Point mutations in a minibinder against a bacterial TfoX N-terminal domain-containing protein

The target is a bacterial TfoX N-terminal domain-containing protein.

Target sequence: MAMKNEFVEYLLELLEPFGGVRAKAMFGGFGIYRNDLMFALVAEDTLYLKVDEKTRLDFTAKGLPPFIYENKGKKFSMSYHQAPEEALEDPGEMRQWAEKAYGAALRAAQGKLGKKPKQK

Starting binder sequence: ENSFEQMVRVLKELAAQGDEIAQQILMFIEEMKGDPELQRIIKENANDLRGFFSEFFMYLYEKMGPSYDVDPDDIFDLLIEVYNIARARQ

Here is the predicted structure of the unmutated complex.
Amino acid sequence: MAMKNEFVEYLLELLEPFGGVRAKAMFGGFGIYRNDLMFALVAEDTLYLKVDEKTRLDFTAKGLPPFIYENKGKKFSMSYHQAPEEALEDPGEMRQWAEKAYGAALRAAQGKLGKKPKQK
Amino acid sequence: ENSFEQMVRVLKELAAQGDEIAQQILMFIEEMKGDPELQRIIKENANDLRGFFSEFFMYLYEKMGPSYDVDPDDIFDLLIEVYNIARARQ
């Protein structure tokens, strides 16, 4: 069955200029990918963007809360923060915030590729 | 095939392709095969793929810990990929 969610379809249109963006269903929402690299997610029609130490202040300074995964009363925070409203309302803003998120995702992926196994 | 078996089949494929997180999850599963909580999760979600992945992710987060030196975000990203592959094969 084709994926159907009006908010996600809106986001994909808004992200069209960013290029190579697609959504995949996940077990509680949608993962948002660019070139097969996850840089955002949608849960309960809220967009969350990948964050790392380089970009975290950009999100926390605006009071953007982290994504909290919760199941059966257990919770933990993920390295994703809620996108600011201006990103949802303006394609230029969305591009800037998506670049931050994709940059964080790329840095995380590059760190893993350069990581040697323990006890190498 | 139940939900757990569908997940394991995909994990084995990814591990064979060199995915280190998949390799570590498979090692952890073998280590925990006698854990009653894992067996409960498998049994209760045998025919609920989404429920299985949600509960199994929480299980990994809680139990896999520092021993495997794995970032929870990496586990989450991998399980999303595995879930979508398994779901597409249904």

All structures and effects on binding described here are computational predictions, not measurements.

Round 1 tests I80->M in binder helix 5, where the isoleucine packs against target M26, F27 and M38. The mutation is predicted to hurt binding, so the starting design remains the template, the best design so far. The variant cannot be placed reliably on the target. A flexible methionine may fit this hydrophobic patch less well than a branched side chain.

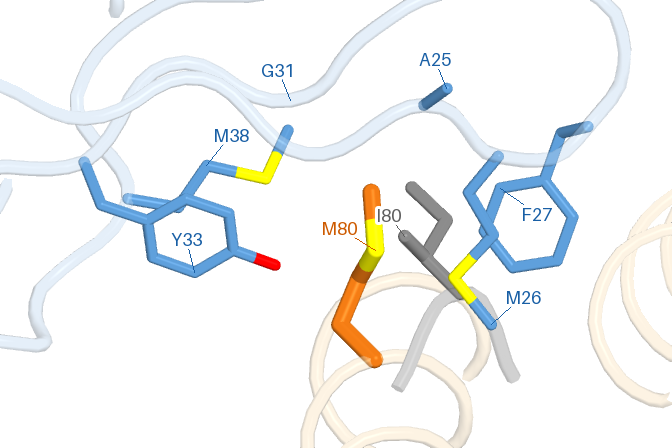
I80->M near target M26, F27 and M38, with the old side chain gray, the new one orange and target residues blue. Here and below, any dashes link polar atoms that lie close in one sampled model; the text goes by what most predictions agree on, which may be fewer bonds.

Round 2 makes S54->L in binder helix 4. The serine touches target F27 and hydrogen-bonds to target Y69. The variant is modelled as a poorer binder and is set aside. Its position is uncertain, but leucine lacks the hydroxyl and may be too bulky here.

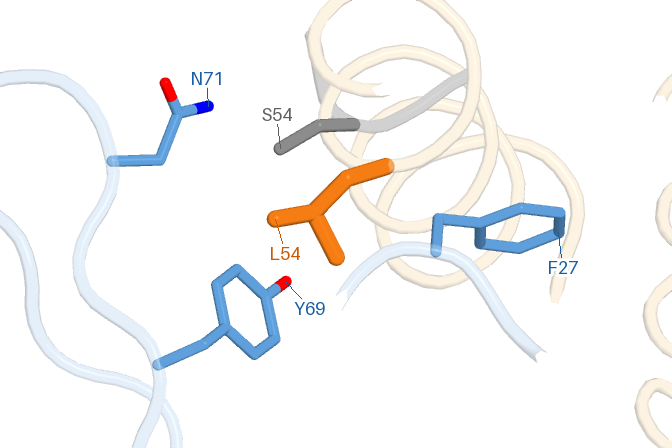
S54->L beside target F27, Y69 and N71.

In round 3, E55->L replaces a helix 4 glutamate that forms a salt bridge with target K72. Against the template, predicted binding is weaker. No dependable complex emerges, although losing the charge pair is a plausible cause.

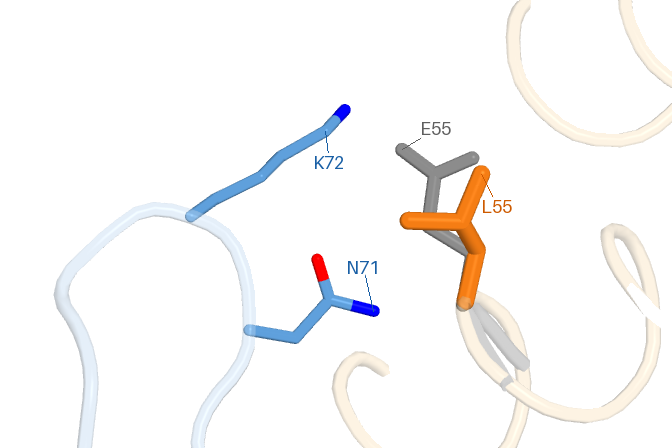
E55->L beside target N71 and K72.

Round 4 tests N84->H in helix 5, where the asparagine hydrogen-bonds to the backbone of target A25. Following this mutation, the target is expected to be bound less well. The binding geometry is unresolved; a histidine ring may be unable to reproduce the amide's bond.

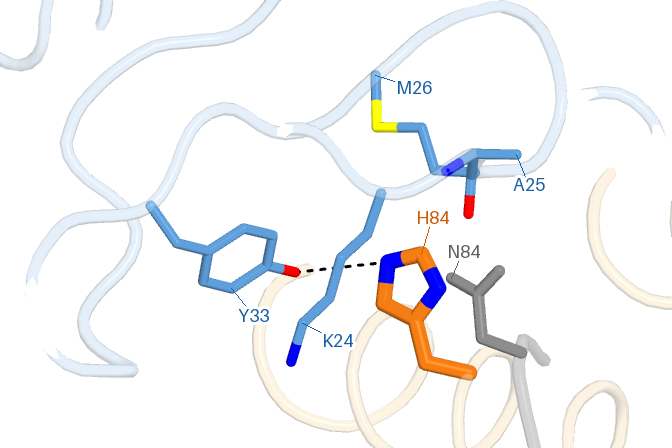
N84->H near target K24, A25 and M26.

Round 5 makes Y61->I in helix 4, where the tyrosine rests on target F76. The mutation is predicted to help binding greatly, and the variant becomes the template. Isoleucine keeps the same partner. Binder M58 trades target N71 for K75 and binder E62 now packs against target K74, while binder F57 and I80 lose contact with target F76 and F27, respectively. A compact side chain may let the helix settle better, though these shifts do not readily explain so large a gain.

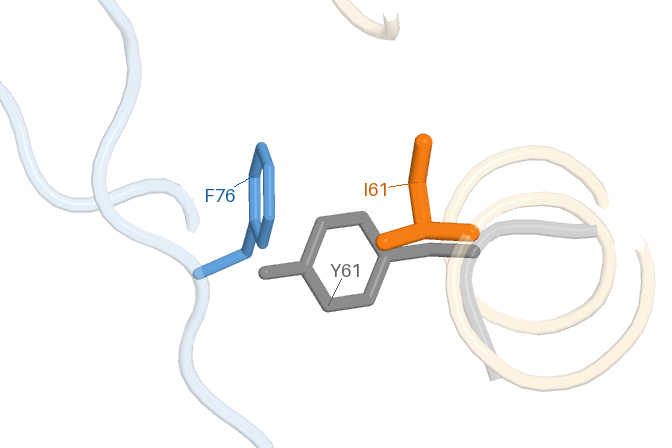
Y61->I beside target F76.

In round 6, E20->Y alters a helix 2 residue with no persistent target contact. The variant is modelled as a weaker binder than the template. The tyrosine also finds no lasting partner, so the contacts leave this result unexplained.

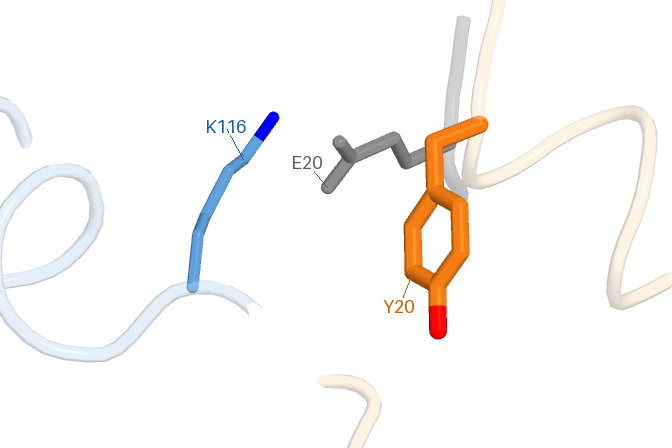
E20->Y shown with target K116.

Round 7 tests D77->S in helix 5, where the template's aspartate hydrogen-bonds to target Y33. Variant and template are predicted to bind about equally, and the template is kept. Serine only grazes target M38, suggesting that the original hydrogen bond contributes little.

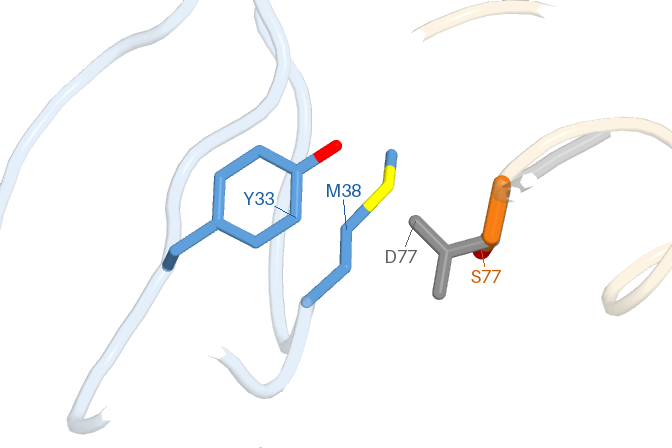
D77->S near target Y33 and M38.

Round 8 makes F57->P in helix 4, where the ring lies against target F27, Y69 and M78. After this change, binding is expected to be far worse. The variant has no trustworthy placement. Proline lacks the backbone NH used in helical hydrogen bonding and probably distorts this interface helix.

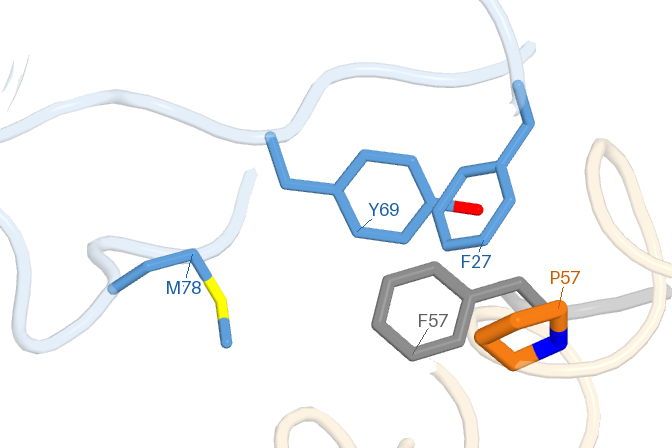
F57->P near target F27, Y69 and M78.

In round 9, D74->Y replaces a helix 5 aspartate that packs against target K112 and forms a salt bridge with it. The mutation is predicted to impair binding. Tyrosine merely brushes target A108, G111 and K112. Binder F76 gains target L41, but binder E37, M58 and D77 lose their contacts with target K74, F76 and Y33, respectively. The ring apparently offers too little in exchange.

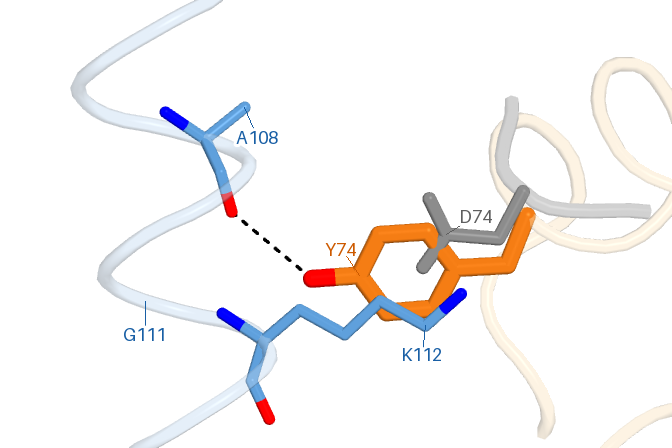
D74->Y near target A108, G111 and K112.

Round 10 tests D74->Q at the same partner of target K112. This variant is modelled as a compromised binder. The neutral glutamine hardly reaches the lysine, consistent with a cost for losing the salt bridge without a replacement.

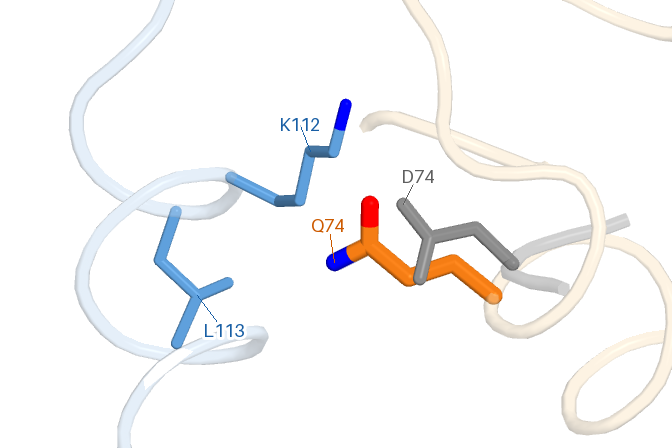
D74->Q near target K112 and L113.

Round 11 makes D77->E, lengthening the helix 5 acid that hydrogen-bonds to target Y33. The variant is predicted to bind more tightly than the template and replaces it. Glutamate forms a salt bridge with target K50 and a hydrogen bond with target Y80, probably because the extra methylene brings them within reach. Nearby, binder D73 gains a hydrogen bond to the backbone of target S79, binder I80 regains target F27, and binder F76 trades target M38 for L41.

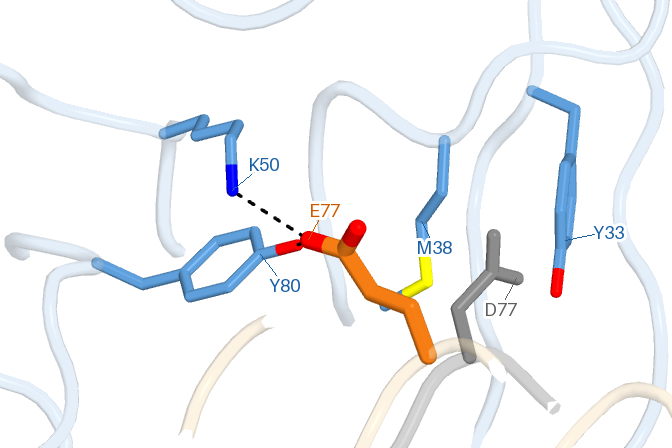
D77->E among target Y33, K50 and Y80.

Round 12 repeats E55->L on the current template, where the glutamate both lies against and pairs with target K72. With this mutation, the target is again expected to be bound less well. Leucine makes only glancing contact with target N71. Binder E44 also loses its salt bridge to target K72, binder S54 its backbone hydrogen bond to target Y69, and binder M58 its contact with target K75. A new bridge from binder E77 to target K112 seems insufficient to compensate.

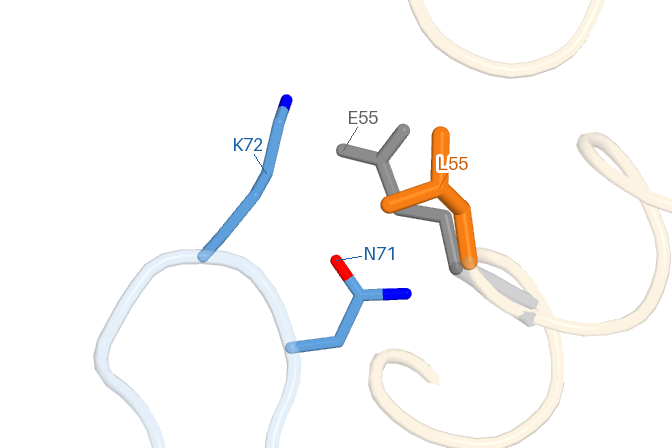
E55->L shown with target N71 and K72.

In round 13, D74->L puts an aliphatic residue in place of the acid paired with target K112. The mutation is predicted to be roughly neutral for binding and is not retained. Leucine skims target A108 and K112, while binder D73 and F76 lose target K50 and L41, respectively. However, binder D19 now forms a salt bridge with target K112, which may explain why leucine fares better than tyrosine or glutamine.

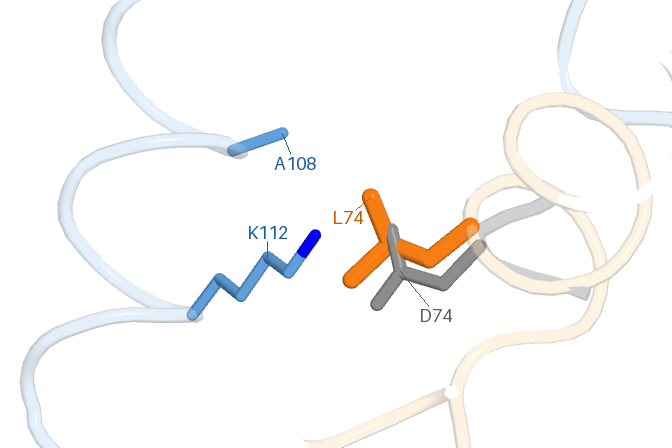
D74->L near target A108 and K112.

Round 14 tests D73->T in helix 5. The aspartate pairs with target K50 and sits against target S79, hydrogen-bonding to its side chain and backbone. The variant is modelled as a poorer binder. Threonine keeps only the backbone bond and adds packing against target Y80. Binder E77 gains a bridge to target K112, but binder E44 and E55 lose contacts with target K72, and binder S54 loses its backbone bond to target Y69. Since round 13 tolerates losing the bridge from binder D73 to target K50, the other losses may matter more.

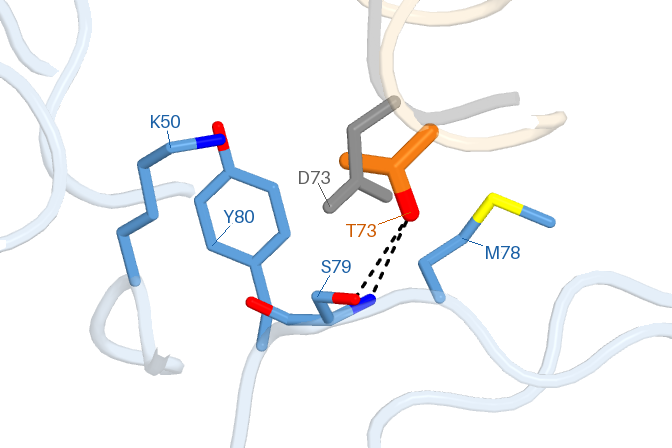
D73->T near target K50, S79 and Y80.

Round 15 makes F57->V, shrinking the helix 4 residue that contacts target F27, Y69 and M78. Relative to the template, predicted binding is tighter, and the mutation is carried forward. Valine retains target F27 and Y69. Binder S54 loses hydrogen bonds to target Y69 and N71, and binder F76 loses target L41, so the contacts do not account for the gain. A smaller residue may ease crowding while, unlike proline, preserving the helix.

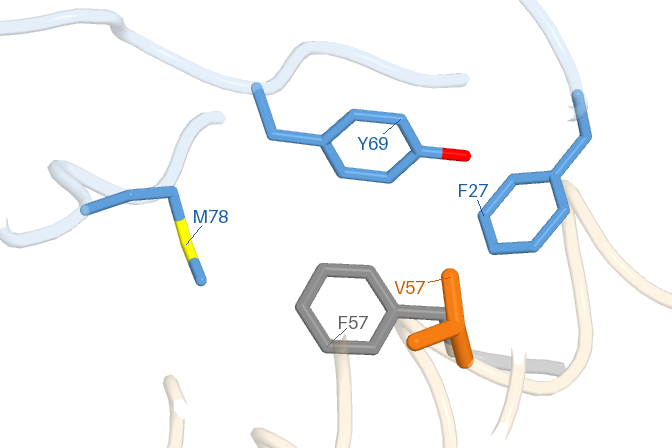
F57->V near target F27, Y69 and M78.

In round 16, Q24->S changes a helix 2 residue with no stable target partner. Following the mutation, the target is expected to be bound about as well as by the template, which is kept. Serine contacts target P117 and binder E81 pairs with target K24, apparently to little effect.

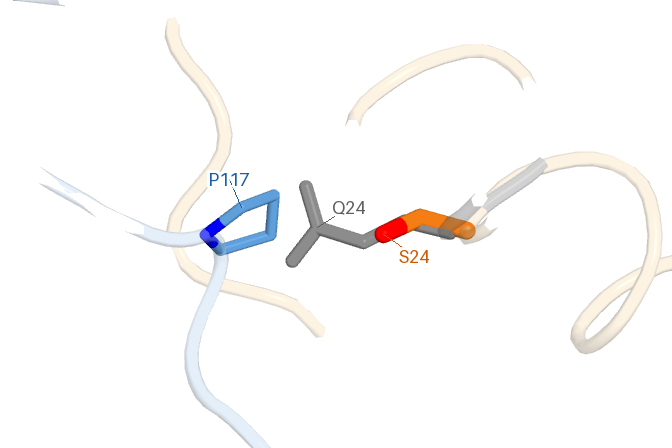
Q24->S beside target P117.

Round 17 tests G65->L in helix 4, where the glycine makes no consistent contact with the target. Predicted binding is essentially unchanged, and the template stands. Leucine only grazes target F76, probably burying too little surface to matter.

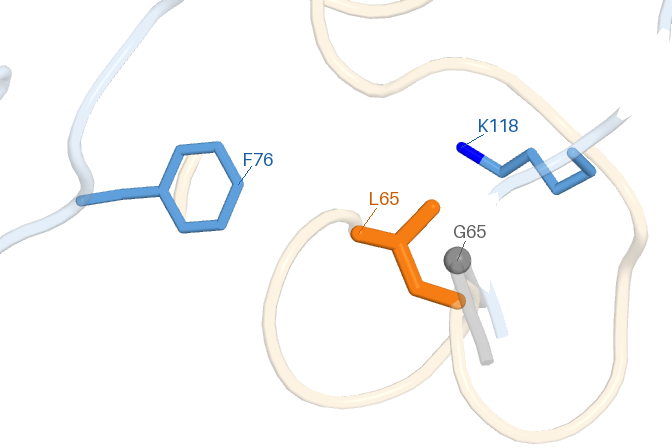
G65->L shown with target F76 and K118.

The highest-ranked design is F57->V + Y61->I + D77->E. Its interface is modelled with confidence, and it is predicted to bind far better than the starting design.

Final binder sequence: ENSFEQMVRVLKELAAQGDEIAQQILMFIEEMKGDPELQRIIKENANDLRGFFSEFVMYLIEKMGPSYDVDPDDIFELLIEVYNIARARQ

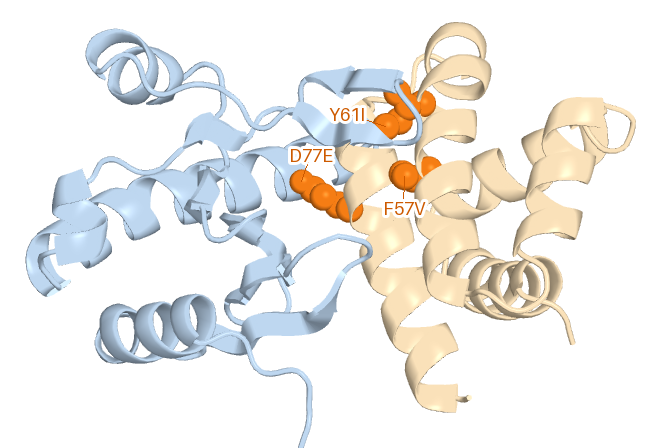
The final complex, with the target pale blue, the binder pale orange and side chains that differ from the start as orange spheres.

Overall, the predictions favor a hydrophobic face on helices 4 and 5 that surrounds target F27, using binder F53, V57, F76, L79, I80 and Y83, while binder M58, I61 and P72 cover target F76. Compact branched side chains are preferred to the original aromatics at binder position 57 and especially at 61, and isoleucine is preferred to methionine at 80.

Around this core, the predictions favor acids facing target lysines: binder E55 with target K72, binder D74 with target K112, and the longer glutamate at binder position 77 with target K50. They also favor keeping the small hydrogen-bonding residues S54, D73 and N84 on the binder. They disfavor proline at binder position 57, leucine at 54, and leaving target K72 or K112 without an acidic partner.